A binder for this site on an Imm8 family immunity protein, from the Sinorhizobium/Ensifer group, faces a mixed chemical problem. The surface combines strands bearing aromatic and charged side chains, a loop of small residues, and acidic and basic groups near the end of the chain. Covering such a surface means burying nonpolar atoms while finding partners for the polar groups that lose their water. Every structure and outcome here comes from computational prediction, and none is measured in an assay.

The target sequence, possibly one domain of the protein: MKASYHGYRILDHDKQGAGWQPDDPEDFEFSIDFYAGSGCGADAFAAEVCSPRRFLKKHATSLCSPQGVLIMPSFDLVALNNFLRELCEGTEAQTWDALALKLNATGRWEFAHRT

The starting binder, a nanobody of 121 residues: QVQLVESGGGLVQAGGSLRLSCAASGFGDRYVITHWYRQAPGKEREWVAAIDRRAGTTHYADSVKGRFTISRDNAKNTVYLQMNSLKPEDTAVYYCNVIVFDPDGLGIDYWGQGTQVTVSA

Co-folded model of the target and the binder:
């Protein structure tokens, strides 16, 4: 089966308005849920979206293994949406749980603790 | 224009039941996910349950699993939260939240005004 993609939501309260943009399109971060399902519903997958410069500021001081981080060189919500759609629709597995665990590499699956 | 109307709150004794309703309109054929949240005095808002528009797939917080049931009536554009075996710790203002997804992928949150649920010992 393949995942269906249903969109994303910006979680940061001050960034949720239509037309929101960061002050610097190359220095930003925001949190999202993206929504994917198997034709019978949608689960949330949590990710952080960062510019490379912002990511380096946050992680420059120690060895890290960040999970659920999307690096976007310049702020572009069209590119984000296209990436999320291609990621979800390009993912296949035998069951929804197996499929969701594959997506969990990119966005933290809300139910990952149950598998 | 998206509109949400919650109802069904009230005072009930421990072990009792209530059914909350969230009537939602104005989203046309767009994909929609409905959540129930609750907020007890002095606490942060917490997620309770979710149902999507298409297939009625349901999800629950561990604290309510087995006691609460979320459902929808497509003909009435209404989502219900059936709350059974209520406990005093379920006392909160319950909020309906609807995420409406535009065709370009961005989801926008809409919130109801909340309905009070009070469970007495």
């Amino acid at each position: 089966m393949k995942a269906s993609y249903h969109g994303y939501r910006i979680l940061d309260h001050d960034k949720q308005g239509a037309g929101w943009q960061p002050d610097d399109p190359e220095d930003f971060e925001f949190s999202i849920d993206f929504y994917a399902g198997s034709g019978c519903g949608a689960d949330a997958f949590a990710a952080e979206v960062c510019s490379p410069r912002r990511f380096l500021k946050k992680h420059a001081t120690s060895l890290c293994s960040p999970q659920g981080v999307l690096i976007m060189p310049s702020f572009d919500l069209v590119a984000l949406n296209n990436f999320l759609r291609e990621l979800c629709e390009g993912t296949e597995a035998q069951t929804w749980d197996a499929l969701a665990l594959k997506l969990n590499a990119t966005g933290r699956w809300e139910f990952a603790h149950r598998t | 224009q998206v509109q949400l109307v919650e109802s069904g709150g009230g005072l009930v004794q421990a072990g009792g039941s209530l059914r909350l309703s969230c009537a939602a309109s104005g989203f046309g054929d767009r994909y929609v996910i409905t959540h129930w949240y609750r907020q007890a005095p002095g606490k942060e808002r917490e997620w309770v349950a979710a149902i999507d528009r298409r297939a009625g797939t349901t999800h629950y917080a561990d604290s309510v699993k087995g006691r609460f049931t979320i459902s929808r009536d497509n003909a009435k554009n209404t989502v219900y939260l059936q709350m059974n075996s209520l406990k005093p710790e379920d006392t909160a203002v319950y909020y309906c939240n609807v995420i409406v997804f535009d065709p370009d992928g961005l989801g926008i949150d809409y919130w109801g005004q909340g309905t009070q649920v009070t469970v007495s010992a």

Numbering is sequential along each chain and follows no antibody scheme. At the start, the binder's CDR3 lies along a target strand, where Gly105 and Gly107 form backbone hydrogen bonds with target Tyr8. Binder Phe101 rests against target His6, Gly7, Tyr8 and Tyr35, and binder Asp109 forms a salt bridge with target Arg9. CDR1 touches target His6, Tyr35 and Ala42, while CDR2 reaches target Cys40, Gly41 and Phe111. A script chooses the edits, all in the binder, and each variant is built from and compared with the best design so far.

With p.Leu106Phe, the design ranks about the same. Leucine at this CDR3 position lies against target Tyr8 and Ile10, and phenylalanine covers the same pair. Binder Ile99 also picks up a contact with target Tyr35. The nonpolar patch appears to accommodate either side chain, and the starting design stays in place.

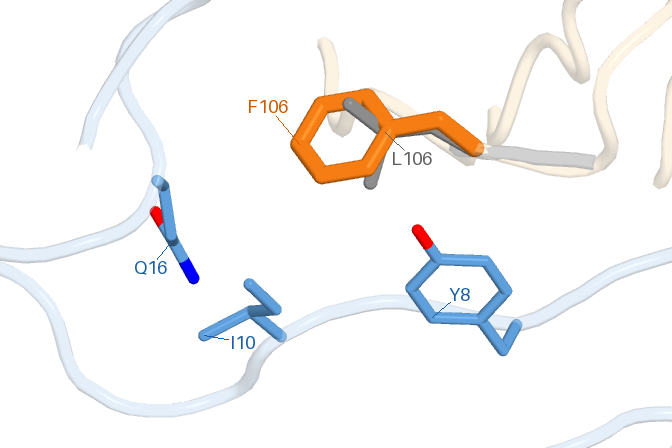
The edit p.Leu106Phe beside target Tyr8, Ile10 and Gln16, with the old side chain in gray, the new one in orange and target residues in blue. Only one of the repeated predictions is pictured each time, with dashes for its possible hydrogen bonds; some don't hold up in repeat predictions, and the text doesn't count them.

The variant p.Phe101Tyr + p.Gly105Val ranks far worse. No reliable pose is predicted, so there are no new contacts to inspect. Tyrosine adds a hydroxyl to a ring that was nestled against the target, and valine puts a branched side chain where the backbone bonds to target Tyr8. Either could disturb the fit.

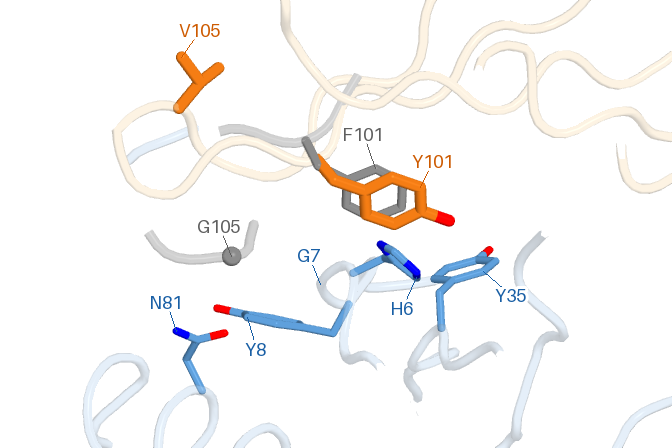
The edits p.Phe101Tyr + p.Gly105Val, laid onto the earlier design's pose, with target His6, Gly7, Tyr8 and Tyr35.

The single edit p.Ile99Leu ranks better and gives a new best design so far. In the starting CDR3, isoleucine touches only target Arg9, whereas leucine reaches both Arg9 and Tyr35. The two side chains are isomers, so shape is the likely explanation: leucine branches one carbon farther out, which may fit it more closely between the arginine's stem and the ring.

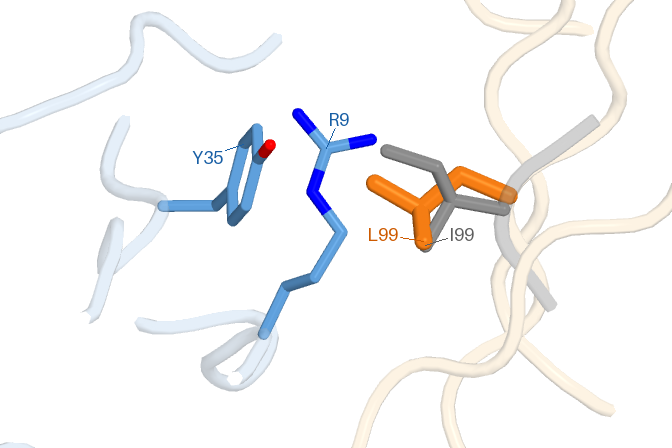
The edit p.Ile99Leu with target Arg9 and Tyr35.

Combining p.Leu99Gln + p.Phe101Ser produces a design that ranks far worse. The prediction no longer settles on a pose. Both original side chains lay against target Tyr35, and both replacements are polar, with serine also much smaller. Losing this nonpolar cluster is a plausible cause, though the share of each edit is unknown.

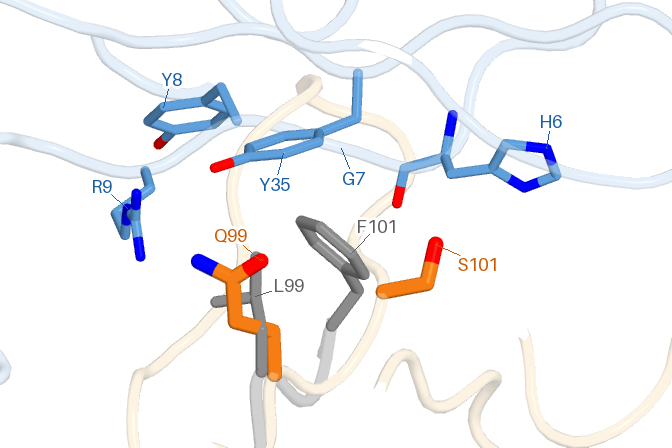
The edits p.Leu99Gln + p.Phe101Ser, laid onto the earlier design's pose, with target His6, Tyr8, Arg9 and Tyr35.

For p.Asp52Arg + p.Gly105Glu, the ranking is far worse. Asp52 in CDR2 sat against target Gly41, and Gly105 bonded to the backbone of target Tyr8; the variant has no dependable placement. A long, charged side chain may crowd either close approach, and the two effects cannot be separated.

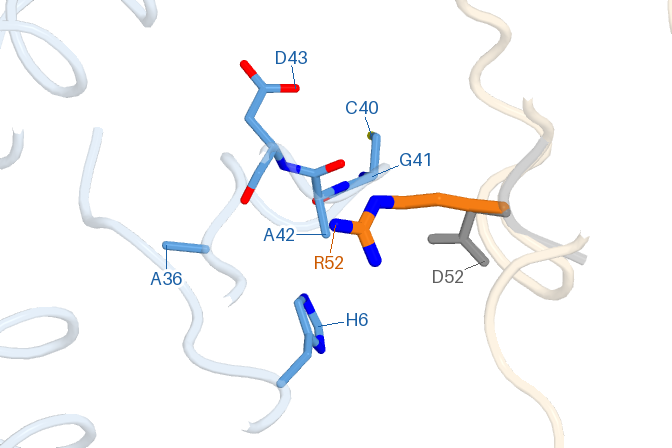
The edit p.Asp52Arg, laid onto the earlier design's pose, near target Cys40, Gly41, Ala42 and Asp43.

The pair p.Tyr31Phe + p.His59Lys ranks far better, and both edits are carried forward. In CDR1, Tyr31 touched target His6, and phenylalanine touches His6 and Ala42. In CDR2, His59 only grazed target Ala42, Asp43 and Phe111. Lysine forms salt bridges with target Asp43 and Glu110, donates a hydrogen bond to the Ala42 backbone and lies against Phe111. A flexible carbon chain ending in a positive charge suits acids beside an aromatic ring, so lysine is the likelier contributor, although this variant does not isolate it.

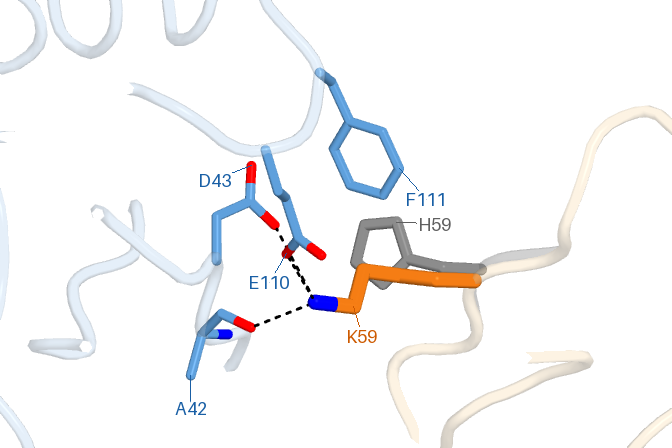
The edit p.His59Lys among target Ala42, Asp43, Glu110 and Phe111.

On this background, p.Phe101Tyr + p.Gly105Asn ranks far worse. The ring packing around target Tyr35 and the backbone bond to target Tyr8 give way to an uncertain pose. Asparagine can adopt some of the backbone angles typical of glycine, but it still needs room. Because Tyr101 is again present, the loss cannot be assigned to position 105.

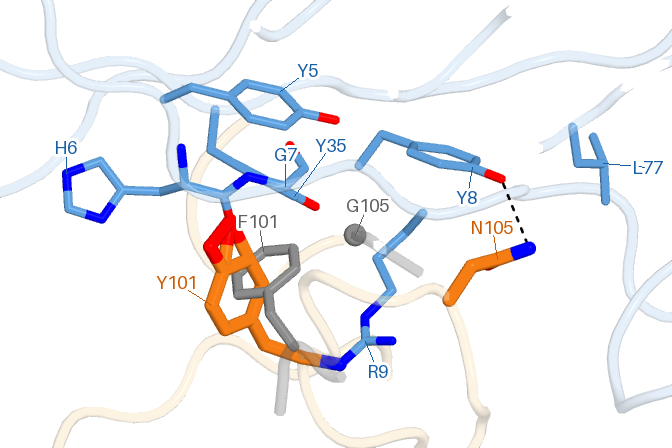
The edits p.Phe101Tyr + p.Gly105Asn near target His6, Gly7, Tyr8 and Tyr35.

A design carrying p.Phe31Pro + p.Asp52Tyr ranks far worse. Proline keeps no lasting contact where phenylalanine covered target His6 and Ala42. Tyr52 settles against target Gly41 and Ala42, whereas aspartate only brushed target Cys40. The added contact evidently does not rescue the pair, which may suffer from the missing ring, a constrained CDR1 or bulk at position 52.

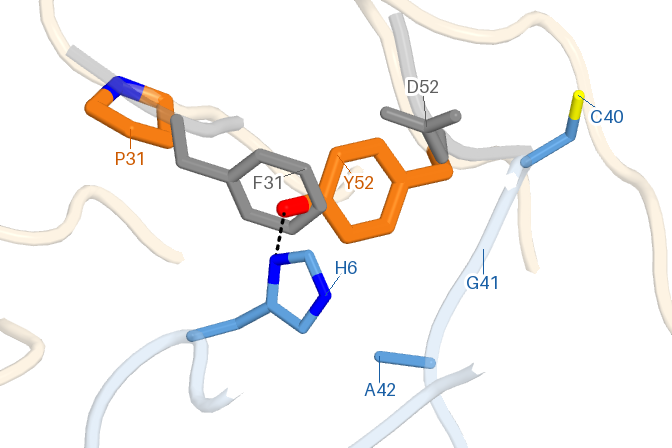
The edits p.Phe31Pro + p.Asp52Tyr with target His6, Cys40, Gly41 and Ala42.

Applied to the design that now holds Phe31, Lys59 and Leu99, p.Leu106Phe ranks worse. Both side chains again meet target Tyr8 and Ile10, so the contacts do not explain the decline. An edit that is neutral on one background can carry a cost on another.

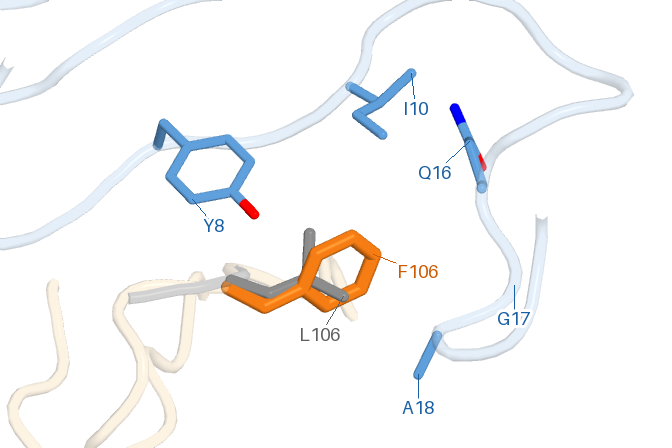
The edit p.Leu106Phe with target Tyr8, Ile10 and Gln16.

Shortening a side chain through p.Leu99Val makes the design rank far worse. Valine keeps the contact with target Arg9 but falls short of target Tyr35. Binder Phe101 also loses target His6, and binder Thr57 loses target Gly41. One missing carbon and an earlier branch seem to loosen the fit well beyond the edited position.

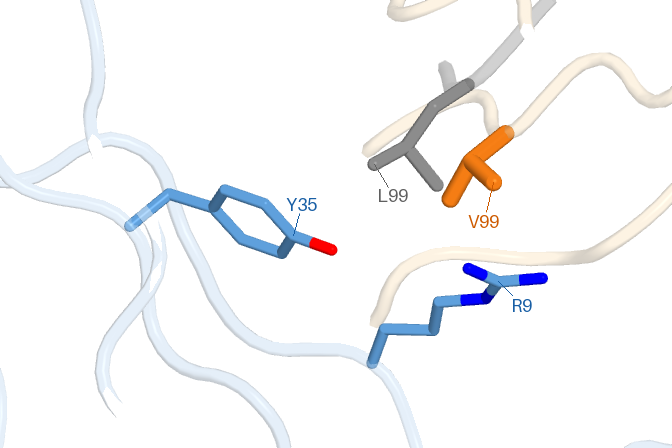
The edit p.Leu99Val beside target Arg9 and Tyr35.

The variant p.Leu99Ile + p.Gly105Arg ranks far worse. Leucine's packing on target Arg9 and Tyr35 and glycine's bond to target Tyr8 are replaced by a complex too uncertain to interpret. Isoleucine supported a pose in the starting design, so suspicion falls mainly on the bulky arginine, though reversing the earlier gain probably costs something too.

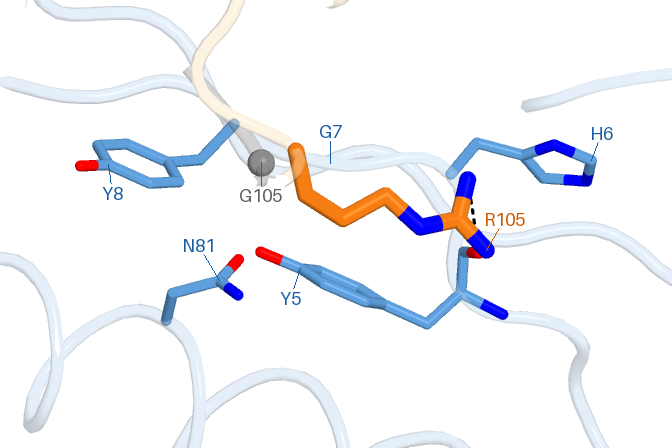
The edit p.Gly105Arg near target His6, Gly7, Tyr8 and Asn81.

When p.Lys59Leu + p.Gly107Ala is introduced, the design ranks far worse. No convincing pose emerges. Leucine cannot reproduce lysine's salt bridges with target Asp43 and Glu110, and alanine adds a methyl group where Gly107 pairs with the backbone of target Tyr8. Two separate parts of the interface change together, and either might be responsible.

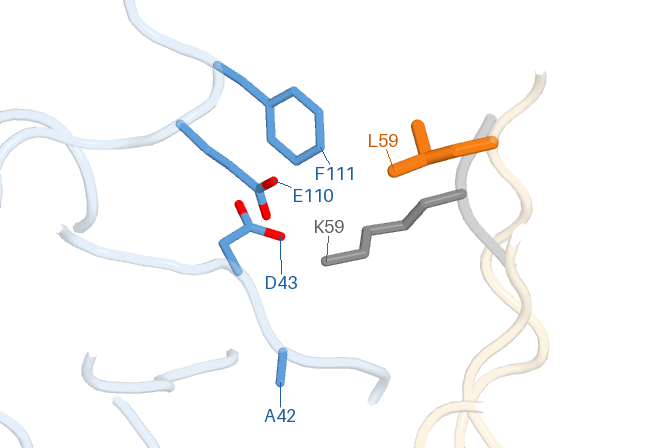
The edit p.Lys59Leu with target Ala42, Asp43, Glu110 and Phe111.

By itself, p.Lys59Val ranks far worse. Valine still touches target Phe111, but the salt bridges and the hydrogen bond to target Ala42 vanish. Binder Thr57 loses target Gly41, and two framework links to target Arg114 disappear: a backbone hydrogen bond from Tyr60 and a salt bridge from Asp62. This edit isolates position 59 and suggests that lysine's reach and charge help seat this whole side of the nanobody.

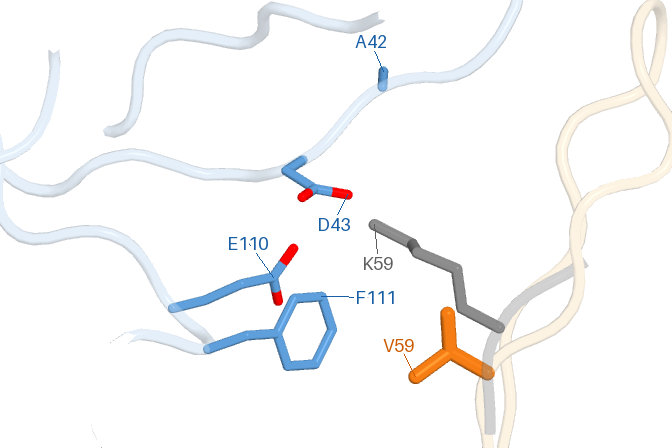
The edit p.Lys59Val facing target Ala42, Asp43, Glu110 and Phe111.

At the base of CDR3, p.Asn97Tyr ranks far worse. Asparagine and tyrosine each make only glancing contact with target Arg9, yet binder Tyr60 and Asp62 lose their links to target Arg114. The local contacts offer no explanation; the larger ring may shift the way the nanobody sits.

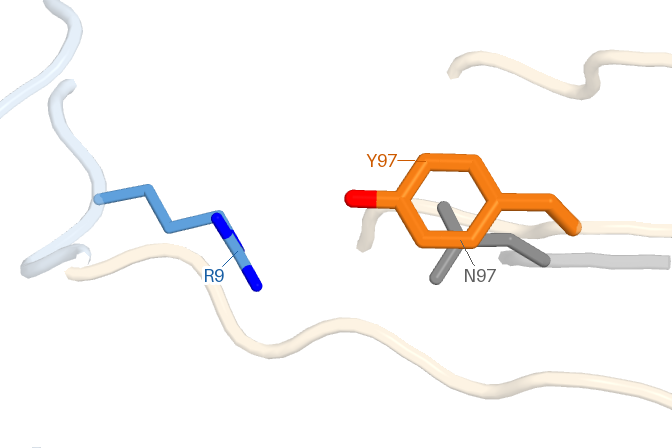
The edit p.Asn97Tyr near target Arg9.

Two CDR2 edits, p.Thr57Ser + p.Lys59His, together rank worse. Threonine rested on target Gly41, while serine merely skims Gly41 and Ala42. Histidine retains target Phe111 but none of lysine's polar bonds, and binder Tyr60 loses its hydrogen bond to target Arg114. A shorter, mostly neutral side chain is probably a poorer match for the acids, although the missing threonine methyl may also matter.

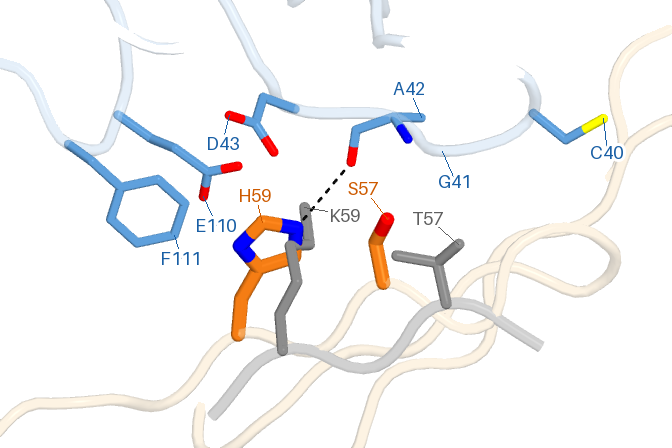
The edits p.Thr57Ser + p.Lys59His with target Gly41, Ala42, Asp43, Glu110 and Phe111.

The ranking is essentially unchanged by p.Asp104His, which is not kept. Both residues form a hydrogen bond to target Asn81 through the CDR3 backbone. Since that bond does not use the side chain, it makes sense that a change in charge and shape has little effect.

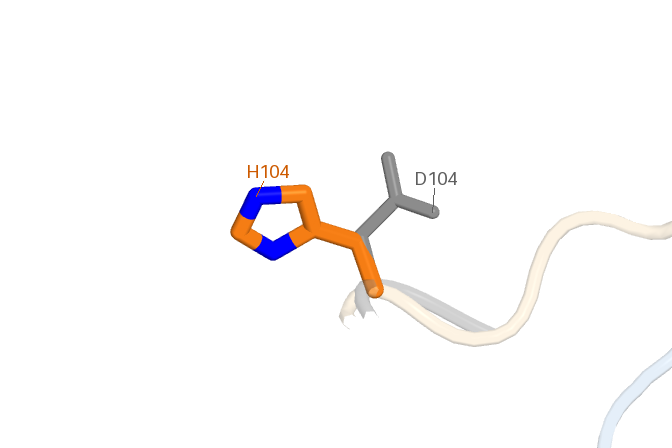
The edit p.Asp104His, with no target residue close enough to be drawn.

With p.Arg53Asn + p.Lys59His, the design ranks worse. Neither side chain at CDR2 position 53 makes a persistent target contact. His59 touches target Phe111 and this time forms a hydrogen bond to target Asp43, but both salt bridges are gone, as is the contact of binder Thr57 with target Gly41. Histidine again looks like an incomplete substitute for lysine, though an indirect effect from position 53 remains possible.

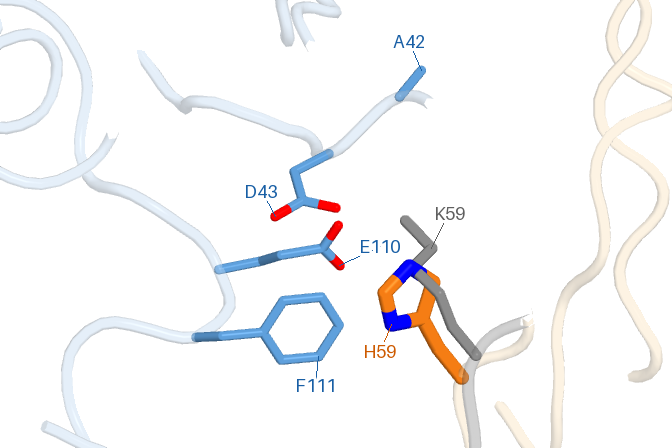
The edit p.Lys59His beside target Ala42, Asp43, Glu110 and Phe111.

Replacing leucine through p.Leu99Met ranks worse. Methionine reaches the same target residues, Arg9 and Tyr35, so the contacts alone do not account for the difference. Its unbranched, flexible chain may fill the space less snugly.

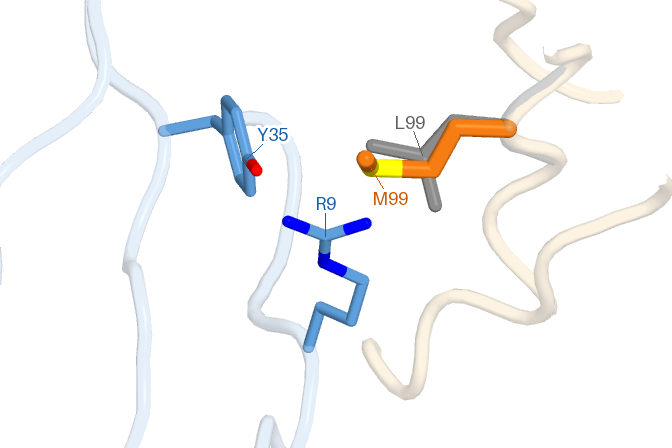
The edit p.Leu99Met with target Arg9 and Tyr35.

The combination p.Phe31Tyr + p.Leu106Phe ranks better and is kept. Position 31 still meets target His6 and Ala42, and position 106 still meets target Tyr8 and Ile10. Binder Asp52 gains a contact with target Gly41. Since p.Leu106Phe alone ranks worse on this same background, the gain may come from the restored tyrosine or from the two edits acting together. The contacts do not distinguish these possibilities.

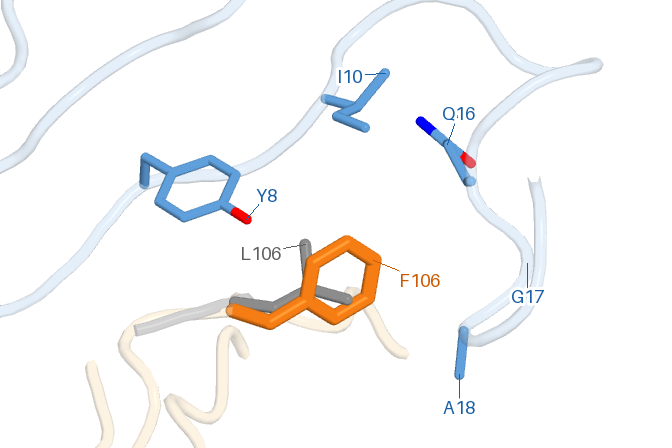
The edit p.Leu106Phe against target Tyr8 and Ile10, with Gln16 nearby.

That variant is the best design overall. It ranks far better than the start and has a confidently predicted interface, although whether it really binds is unknown. Its net changes are p.His59Lys + p.Ile99Leu + p.Leu106Phe, with position 31 back at tyrosine.

The final sequence: QVQLVESGGGLVQAGGSLRLSCAASGFGDRYVITHWYRQAPGKEREWVAAIDRRAGTTKYADSVKGRFTISRDNAKNTVYLQMNSLKPEDTAVYYCNVLVFDPDGFGIDYWGQGTQVTVSA

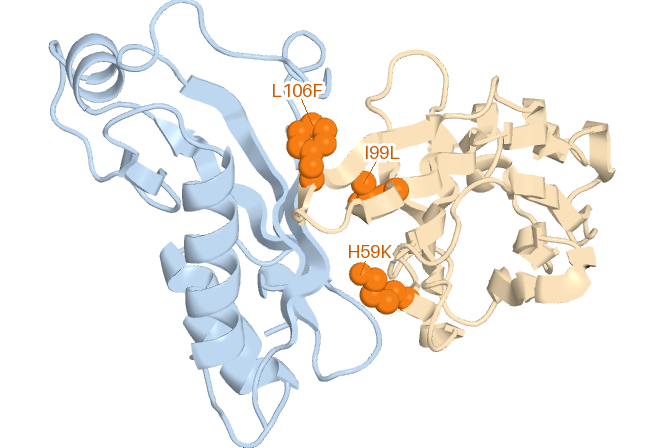
The whole final complex, with the target in pale blue, the binder in pale orange and the side chains that differ from the start as orange spheres.

For this target, the predictions favor lysine at binder position 59, where it can reach target Asp43 and Glu110 while lying against Phe111. Variants with histidine or a purely nonpolar residue there all rank lower. They also favor leucine at position 99, between target Arg9 and Tyr35, over isoleucine, valine or methionine. In the final model, binder Tyr37 and Asp109 supply polar partners for target Arg9, Trp47 adds packing on target Phe111, and Tyr60 and Asp62 hold target Arg114.

Along the target strand, the predictions favor keeping binder Phe101, Gly105 and Gly107. Every variant that alters one of them loses its pose, though each carries two edits, so the individual requirements remain inferences. Binder position 31 is best served by an aromatic ring against target His6 and Ala42, and position 106 by a sizeable nonpolar side chain against target Tyr8 and Ile10, with tyrosine and phenylalanine the preferred pairing. Position 104 accepts aspartate or histidine. What the predictions advise against is tyrosine at position 97, bulk at position 52 or at the two glycines, and small or polar replacements in the cluster around target Tyr35.